What the Ribosomal Protein bS6 Asks of an Antibody

Our target is the small ribosomal subunit protein bS6 from an unclassified Candidatus Melainabacteria.

Target sequence: MQKAPVKNLYEALIIIKPNLSDDDIEKNISQVESAIKNYGGNIVRIEEPVRRKFTHKIKSFKEGYYISFLFNAPPESPNTLKRTLIISDDVLRHVVLRREN

Starting design, an antibody Fv: VH: EVQLQQSGAELARPGASVKLSCKASGYTFTYHSIQWVKQRPGQGLEWIGAISPINGDTRYIQNFKGKATLTADKSSSTAYMQLSSLASEDSAVYYCARQPSYTGGGIDGYWGQGTSVTVSS VL: DIVMTQSPASLSMAIGEKVTIRCITSTDVSYLLNWYQQKPGEPPKLLISETTKLAPGVPSRFSSSGYGTDFVFTIENMLSEDVADYYCLQIYYDTNTFGGGTKLEIK

Co-folded model of the target and the binder:
């Protein structure tokens, strides 16, 4: 039996609305975590949310919470994760990049 | 100050079960997974499993599936490990430890003091 | 489960000497490997996270390098307080694995 494909290391940075309760922030984190896991990914680290001002407004907001996810996953996972993030009402921006040493 | 306070020593008979606790304080409990580590006398460290308090997700090393059951109670900021069908090889010190974020692997340097479990025949 | 091979199992070194401990993983774990120190009667203490990040308060004589499957932990200029057991831990997968440990003693 052939072994599963090698997983790659990725970083996802999401920016969510600034006017969220702590419970809503946790829900967003859990949704991203679940998306990563559904396609065979593992979370390495999720950084604490950091509130930062934007240089330019994003969807009429002047700031947002930045949350970084470090994870390993199959090569198709970034596209699946981006689809989940695009339809999320709370997510203002996202970037998914492959991490190399 | 981050603290993980573990429950006291357990003495049990073969075939019994024990439930160990790990009470967290000094941080937001749901922001960090809790993992468990076994150490038999004079032996090395064995990683058992982890629980993510935010959603209750668990993961276990193969050797501990069916032996250990991890749960967490957000309202008391306490993680639990139940050990079932105790045998002499389960006699050990059991540590809880905090992971560096909501979930994921690793230990960020905060450990409980350990709970000794002794299984006597 | 991933197999972690740590060597040597025990090591005797004189004060001031360089200590070298190796950790070999059965599958690729990228840079995601931690090192821990444990003294008798105490819980383990994090020394190095993610191969190269010294934990707060850890002296710079401790270091580590490696990538993928082959990792090296180093203590420059061994001191008597460095007598302890040392463990590597892979943190790449959703389950983690410790190496077998290395007992470090004064010669």
């Amino acid at each position: 039996m052939q072994k599963a494909p090698v997983k790659n290391l990725y970083e996802a940075l999401i920016i969510i609305k600034p006017n969220l309760s702590d419970d809503d922030i946790e829900k967003n984190i859990s949704q991203v975590e679940s998306a990563i896991k559904n396609y065979g990914g593992n979370i390495v680290r999720i950084e604490e949310p950091v509130r930062r001002k934007f240089t330019h407004k994003i969807k009429s907001f002047k700031e947002g919470y930045y949350i970084s996810f470090l994870f390993n996953a199959p090569p198709e996972s970034p596209n699946t994760l981006k689809r989940t993030l695009i339809i999320s009402d709370d997510v203002l921006r996202h970037v998914v990049l492959r991490r190399e040493n | 100050e981050v603290q993980l306070q573990q429950s006291g020593a357990e003495l049990a008979r073969p075939g019994a079960s024990v439930k160990l606790s790990c009470k967290a304080s000094g941080y937001t409990f749901t922001y960090h997974s809790i993992q468990w580590v076994k150490q038999r006398p004079g032996q090395g460290l064995e990683w058992i499993g982890a629980i993510s308090p935010i959603n209750g997700d668990t993961r276990y090393i193969q050797n501990f599936k069916g032996k250990a059951t991890l749960t967490a109670d957000k309202s008391s900021s306490t993680a639990y490990m139940q050990l079932s069908s105790l045998a002499s090889e389960d006699s050990a010190v059991y540590y809880c430890a905090r992971q560096p974020s909501y979930t994921g692997g690793g230990i960020d340097g905060y450990w409980g003091q350990g709970t000794s479990v002794t299984v006597s025949s | 489960d991933i197999v972690m091979t740590q060597s040597p199992a025990s090591l005797s070194m004189a004060i001031g000497e360089k200590v070298t401990i190796r950790c070999i993983t059965s599958t690729d774990v990228s840079y995601l490997l931690n090192w821990y120190q444990q003294k008798p009667g105490e819980p383990p203490k994090l020394l190095i996270s993610e191969t190269t990040k010294l934990a707060p308060g850890v002296p710079s004589r401790f270091s580590s390098s490696g990538y993928g499957t082959d990792f090296v932990f180093t203590i420059e200029n061994m001191l008597s307080e460095d007598v302890a057991d040392y463990y590597c831990l892979q943190i790449y997968y959703d389950t983690n694995t410790f190496g077998g440990g290395t007992k470090l003693e004064i010669k």

Everything here, structures and outcomes alike, is computed; nothing has been tested in an assay. Residues are numbered sequentially along each chain.

The binder bearing heavy-chain G104R is predicted to underperform the working design, which at this point is the starting design. Heavy-chain Gly104, in the third heavy-chain loop, only grazes the target's Ile43 and Val44. With Arg104 the model gives no dependable placement, so there are no new contacts to read. One plausible reason is size: a long, charged side chain has to fit where there was none. The working design stays as it is.

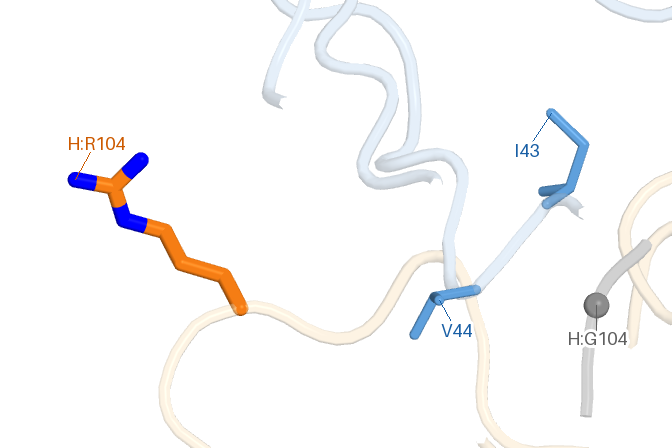
Heavy-chain G104R laid onto the earlier design's pose, near the target's Ile43 and Val44, with the old side chain in gray, the new one in orange and target residues in blue. In every panel, a dashed line is a polar contact in that particular model; only those that persist from model to model count as bonds in the text.

With heavy-chain I54T + light-chain Y31R + light-chain L32F in place, the target is predicted to be engaged about as well as by the working design. Heavy-chain Thr54 still touches the target's Glu26, as Ile54 does. Light-chain Tyr31 gives up its contact with Leu9 and its hydrogen bond to Arg99, and Arg31 sits near Arg45, positive beside positive. Light-chain Phe32 keeps Leu32's contacts with Leu9 and Val44 and adds Leu70. Elsewhere, heavy-chain Thr103 loses a hydrogen bond to Glu33, while heavy-chain Tyr102 and light-chain Tyr92 gain backbone hydrogen bonds to Ile46 and Asn42. Gains and losses may simply cancel. None of the three swaps is adopted.

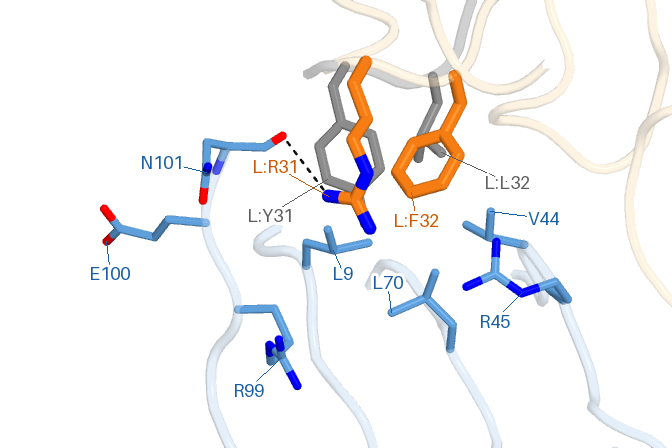
Light-chain L32F and Y31R, with the target's Leu9, Val44, Arg45, Leu70, Arg99, Glu100 and Asn101.

Provided heavy-chain Y102H + light-chain L32S + light-chain Y92R are present, the binder's hold on the target is predicted to loosen badly. In the working design, heavy-chain Tyr102 lies against the target's Ile29 and Ile46, light-chain Leu32 against Leu9 and Val44, and light-chain Tyr92 against Asn72, with hydrogen bonds to Lys7 and Asn72. None of the replacements is placed reliably. Small, polar Ser32 probably suits greasy Leu9 and Val44 poorly, but three swaps arrive together and the blame can't be divided. The working design is unchanged.

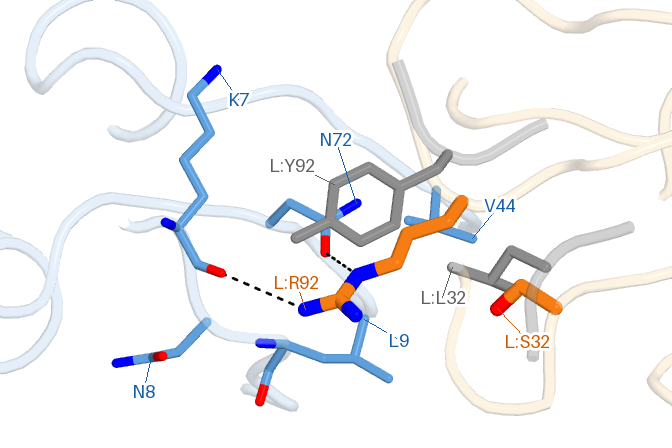
Light-chain Y92R and L32S, with the target's Lys7, Asn8, Leu9, Val44 and Asn72.

It is the light-chain Y93F variant whose binding we assess now, and that binding is predicted to be roughly on par with that of the working design. Light-chain Tyr93 just brushes the target's Asn42, and Phe93 makes no lasting contact at all. Heavy-chain Thr103 also loses its hydrogen bond to Glu33. The swap removes only a hydroxyl from a residue that does little at the interface, which may be why so little changes. Tyr93 stays.

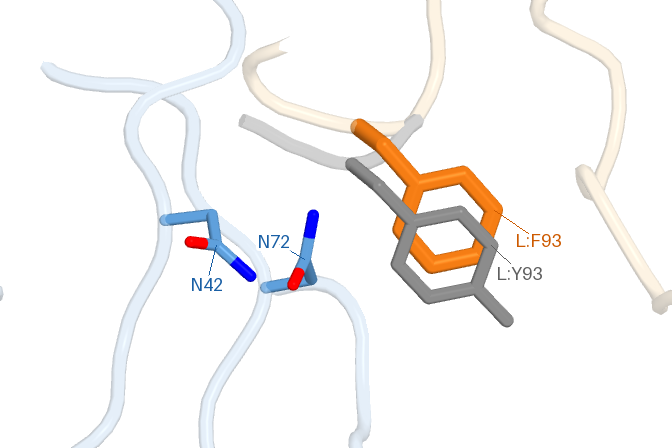
Light-chain Y93F, with the target's Asn42 and Asn72.

The binder bearing heavy-chain D57Q is predicted to perform much like the working design. Heavy-chain Asp57, in the second heavy-chain loop, has a salt bridge with the target's Lys37 but also sits near Glu33, negative beside negative. Gln57 keeps hold of Lys37 through a hydrogen bond. Losing the charge probably costs some attraction and removes some repulsion, so a near tie is reasonable. Asp57 remains in the working design.

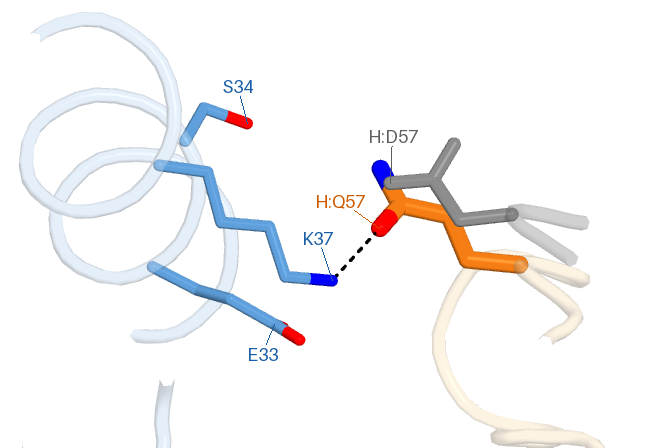
Heavy-chain D57Q, with the target's Glu33, Ser34 and Lys37.

With light-chain L32Y in place, the target is predicted to be engaged far worse than by the working design. This is a single swap, so the result belongs to it. Leu32 rests on the target's Leu9 and Val44; Tyr32 has no trustworthy placement. Recall that Phe32 was tolerated in company, so an aromatic ring alone need not be the problem. The added polar hydroxyl may be what sits badly by this nonpolar patch. Leu32 is kept.

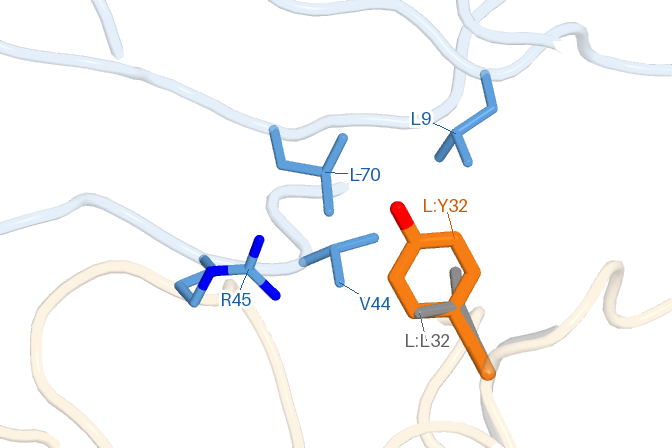
Light-chain L32Y laid onto the earlier design's pose, with the target's Leu9, Val44, Arg45 and Leu70.

Provided light-chain D94T is present, the binder's hold on the target is predicted to loosen. Light-chain Asp94, in the third light-chain loop, contacts the target's Asn42. Thr94 can't be placed with any assurance. The swap removes a negative charge, and that may matter, although a contact with uncharged Asn42 doesn't by itself show why. Asp94 stays in the working design.

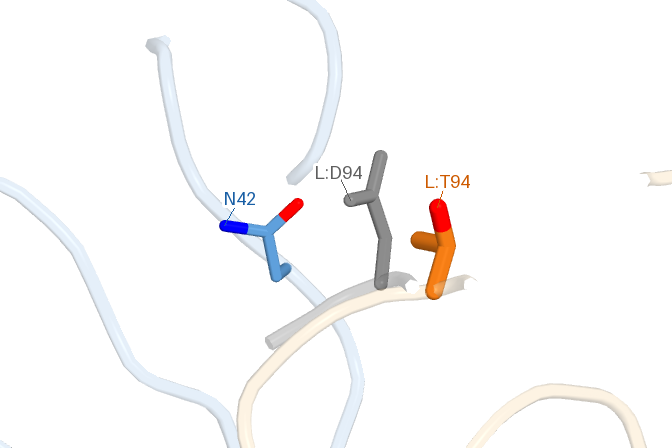
Light-chain D94T, with the target's Asn42.

It is the heavy-chain T103I + light-chain L32E + light-chain D94Q variant whose binding we assess here, and that binding is predicted to be weaker than that of the working design. Heavy-chain Thr103 hydrogen-bonds to the target's Glu33 and also touches Ile43; light-chain Leu32 and Asp94 hold their familiar contacts with Leu9, Val44 and Asn42. None of the three new side chains has a reliable position. A charged Glu32 facing Leu9 and Val44 is a likely liability, but the variant doesn't isolate it. All three swaps are dropped.

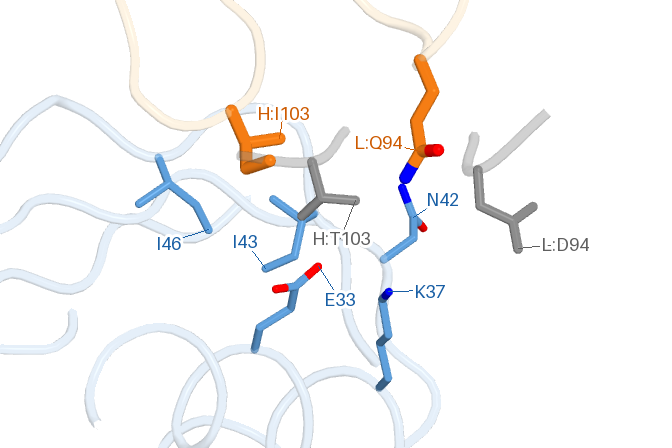
Heavy-chain T103I and light-chain D94Q, with the target's Glu33, Lys37, Asn42, Ile43 and Ile46.

The binder bearing light-chain Y92L is predicted to outperform the working design. Light-chain Tyr92 hydrogen-bonds through its side chain to the backbone of the target's Lys7, and through its own backbone to Asn72, which it also touches. Leu92 keeps the contact with Asn72 and makes a backbone hydrogen bond to Asn42 instead. On paper that is one hydrogen bond fewer, so the contacts don't explain the gain. Leu92 is carried forward, and the working design now includes it.

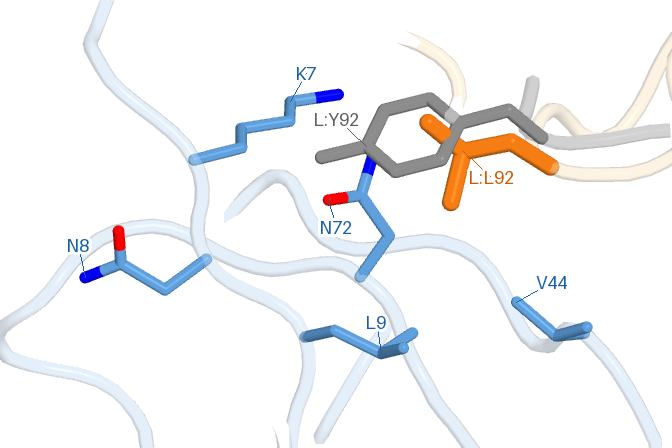
Light-chain Y92L, with the target's Lys7, Asn8, Leu9, Val44 and Asn72.

With heavy-chain N55Y + heavy-chain D57Y + light-chain L92H in place, the target is predicted to be engaged far worse than by the working design. Heavy-chain Asn55 skims the target's Ser30 and Glu33, heavy-chain Asp57 pairs with Lys37, and light-chain Leu92 holds Asn42 and Asn72. All three replacements lack a dependable placement. Two bulky rings side by side in the second heavy-chain loop may crowd this surface, though His92 could share the fault. The working design stands.

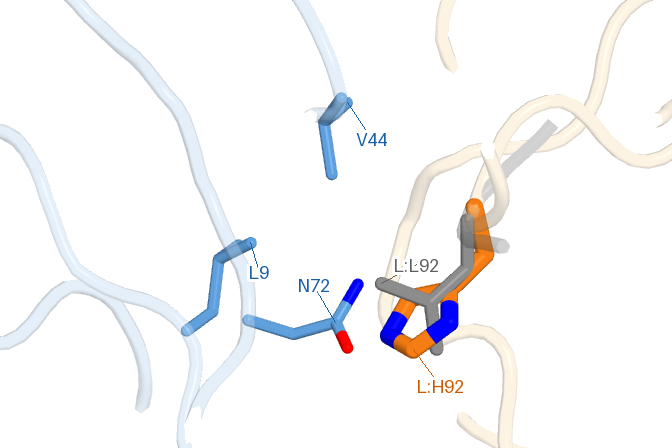
Light-chain L92H, with the target's Leu9, Val44 and Asn72.

Provided heavy-chain I54Y + light-chain Y31M + light-chain L92V are present, the binder's hold on the target is predicted to loosen severely. Heavy-chain Ile54 touches the target's Glu26, light-chain Tyr31 meets Leu9 and Arg99, and light-chain Leu92 meets Asn42 and Asn72. No replacement settles into a credible position. Tyr54 is much larger than Ile54 and might crowd the helix, but nothing here separates it from the other two. The working design keeps all three original residues.

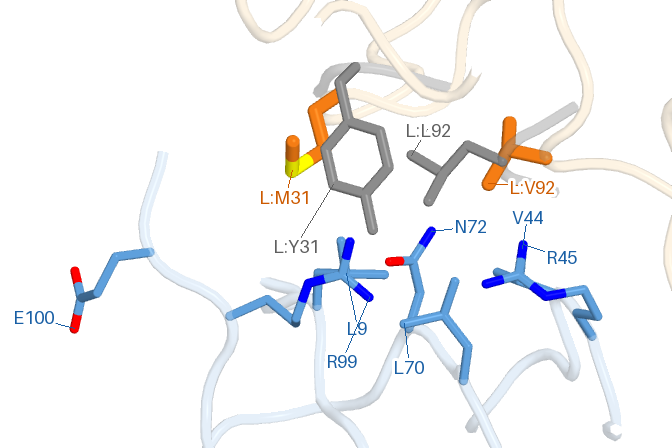
Light-chain Y31M and L92V, with the target's Leu9, Val44, Arg45, Leu70, Asn72, Arg99 and Glu100.

It is the heavy-chain Y102V + heavy-chain T103R + light-chain S30N variant whose binding we assess now, and that binding is predicted to be stronger than that of the working design. Heavy-chain Val102 keeps Tyr102's contact with the target's Ile46, trades Ile29 for Glu48, and adds a backbone hydrogen bond to Ile46. Heavy-chain Arg103 forms a salt bridge with Glu33, despite having Lys37 nearby, and still touches Ile43 and Ile46. Light-chain Asn30 grazes Leu9 just as Ser30 does. Heavy-chain Lys74 also gains a salt bridge with Glu26. Positive charge facing acidic Glu33 is a sensible explanation, but the swaps share the credit. All three are carried forward.

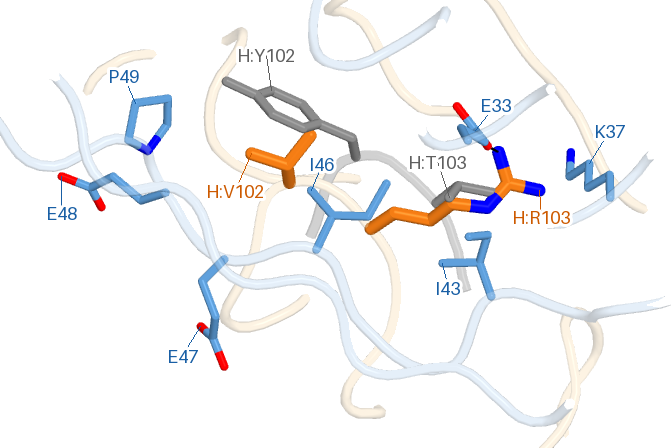
Heavy-chain T103R and Y102V, with the target's Glu33, Lys37, Ile43, Ile46, Glu47, Glu48 and Pro49.

The binder bearing heavy-chain Y31K + heavy-chain S101H + light-chain E50Y is predicted to underperform the working design by a wide margin. Heavy-chain Lys31 gains a salt bridge with the target's Glu48 but leaves Pro49. Heavy-chain His101 touches Glu47, giving up Ser101's contact with Arg45 and its hydrogen bond to the backbone of Ile46. Light-chain Tyr50 rests on Arg45, where Glu50 has a salt bridge. Losing that opposite charge is a plausible cost, though the trio can't be untangled. None is kept.

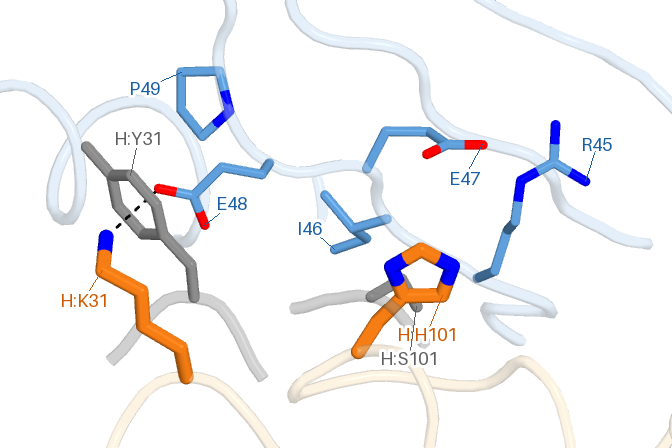
Heavy-chain S101H and Y31K, with the target's Arg45, Ile46, Glu47, Glu48 and Pro49.

With light-chain L33I in place, the target is predicted to be engaged about as well as by the working design. Neither Leu33 nor Ile33 has a lasting contact with the target. Both are nonpolar and nearly the same size, so a small effect is unsurprising. Leu33 stays.

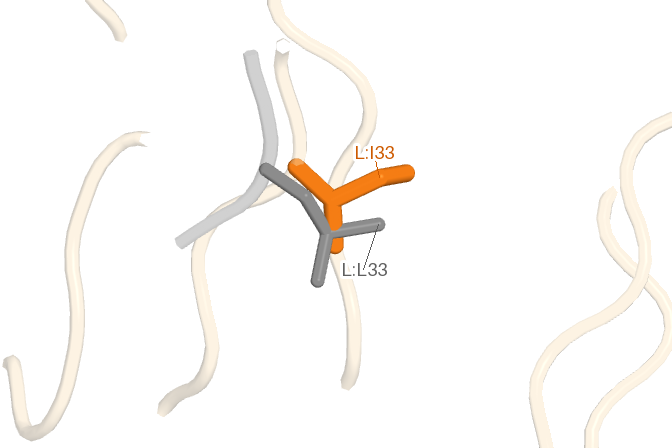
Light-chain L33I, with no target residue close enough to be drawn.

Provided light-chain Y31M is present, the binder's hold on the target is predicted to stay about the same. Tyr31 touches the target's Leu9 and hydrogen-bonds to Arg99; Met31 loses both and touches Asn101. Meanwhile light-chain Glu50 gains a salt bridge with Arg99, which may make up the difference, even with light-chain Lys53 now near that same arginine. Tyr31 remains in the working design.

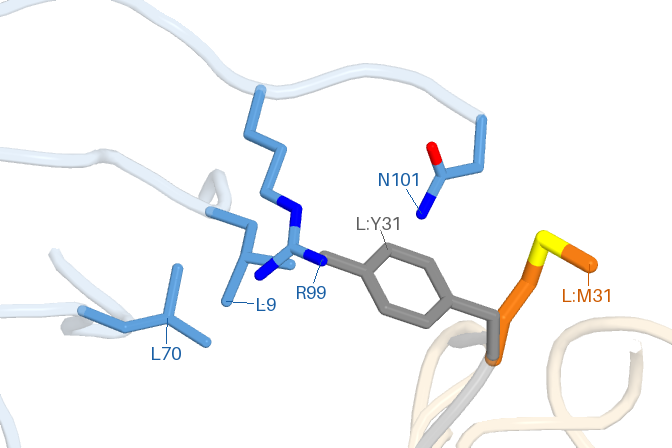
Light-chain Y31M, with the target's Leu9, Leu70, Arg99 and Asn101.

It is the heavy-chain G104D variant whose binding we assess here, and that binding is predicted to be far stronger than that of the working design. Gly104 only skims the target's Val44 and Arg45. Asp104 lies near Glu48, two negatives together, so its own contact hardly explains the gain. But the whole pose shifts. Heavy-chain Thr30 now touches and hydrogen-bonds to Glu26, and heavy-chain Tyr31 reaches Ile29, while heavy-chain Ser101 and Val102 lose hydrogen bonds to Ile46. The benefit may come through that resettling. Asp104 is carried forward.

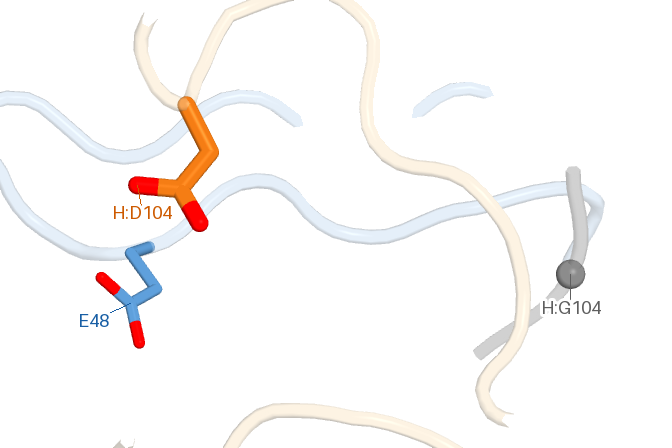
Heavy-chain G104D, with the old binder laid onto the new pose, near the target's Glu48.

The binder bearing heavy-chain Y27D + heavy-chain D57L + light-chain L32F is predicted to fall far short of the working design. Heavy-chain Asp27 puts a negative charge near the target's Glu48, where Tyr27 makes only glancing contact. Heavy-chain Leu57 touches Glu33 and Lys37 but loses the salt bridge with Lys37. Light-chain Phe32 matches Leu32's contacts with Leu9, Val44 and Leu70. Heavy-chain Thr30 and His32 also lose hydrogen bonds to Glu26 and Glu48. The unfavorable charge at Asp27 may contribute, but no single swap can be blamed. The working design holds.

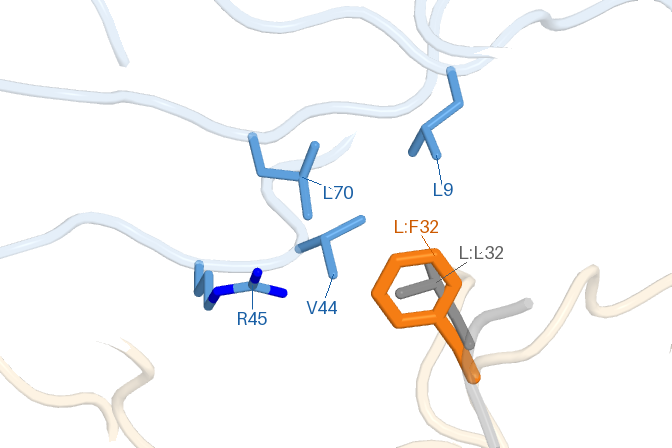
Light-chain L32F, with the target's Leu9, Val44, Arg45 and Leu70.

With light-chain D94E in place, the target is predicted to be engaged about as well as by the working design. Glu94 keeps Asp94's contact with the target's Asn42, and light-chain Lys53 moves out of Arg45's neighborhood. The two acids share a charge and differ modestly in length, which fits the near tie. Asp94 is retained.

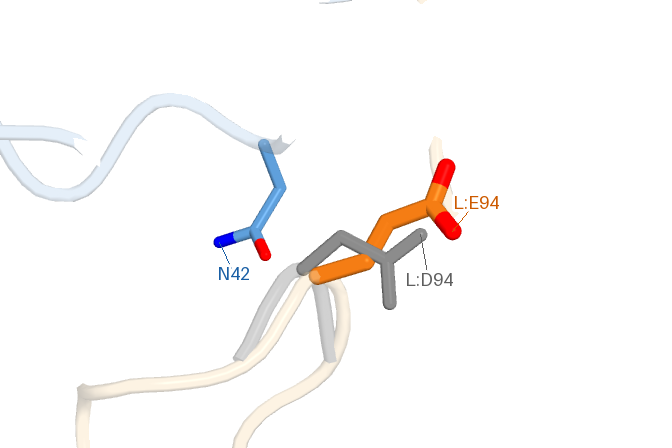
Light-chain D94E, with the target's Asn42.

The overall best is therefore the design with heavy-chain Val102, Arg103 and Asp104 and light-chain Asn30 and Leu92, predicted to bind far better than the starting design.

Best design: VH: EVQLQQSGAELARPGASVKLSCKASGYTFTYHSIQWVKQRPGQGLEWIGAISPINGDTRYIQNFKGKATLTADKSSSTAYMQLSSLASEDSAVYYCARQPSVRDGGIDGYWGQGTSVTVSS VL: DIVMTQSPASLSMAIGEKVTIRCITSTDVNYLLNWYQQKPGEPPKLLISETTKLAPGVPSRFSSSGYGTDFVFTIENMLSEDVADYYCLQILYDTNTFGGGTKLEIK

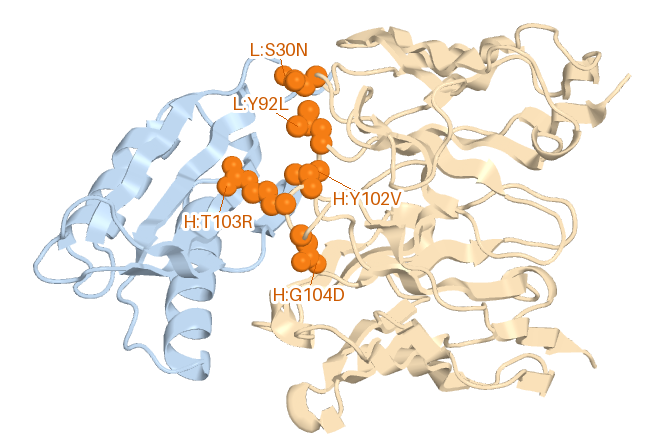
The whole final complex, with the target in pale blue, the binder in pale orange and the side chains that differ from the start as orange spheres.

So what does this target want from a binder, as far as the predictions go? On the heavy-chain side, it offers acids: Glu26, Glu33, Glu47 and Glu48. The best design meets them with polar side chains at Thr30, His32, Ser52, Asn55 and Ser101, and with positive Lys74. Position 57 faces Lys37, and Asp or Gln serves there; Tyr and Leu appear only in losing combinations. Val102 and Arg103 arrived with a predicted gain, but together with light-chain Asn30, and in the final pose Arg103 mainly engages Glu47 rather than Glu33. At 104, the predictions favor Asp and disfavor Arg, for reasons the contacts leave partly open.

On the light-chain side, position 32 wants a nonpolar side chain against Leu9, Val44 and Leu70. Leu is the safe choice, Phe is less certain, and Tyr is strongly disfavored; Ser and Glu also fail, though in company. Position 94 favors an acid, Asp or Glu, over Thr. Leu92 is preferred to Tyr92, while Arg, His and Val there are seen only in losing groups. Glu50 is worth keeping opposite Arg45, and position 31 accepts Tyr or Met.

What to avoid, then, is polar or charged groups against the Leu9 and Val44 patch, and probably bulky rings at heavy-chain 54, 55 and 57, where the evidence comes only from combined swaps. Be wary, too, of adding acids near Glu48: Asp104 is a favorable exception, not a license.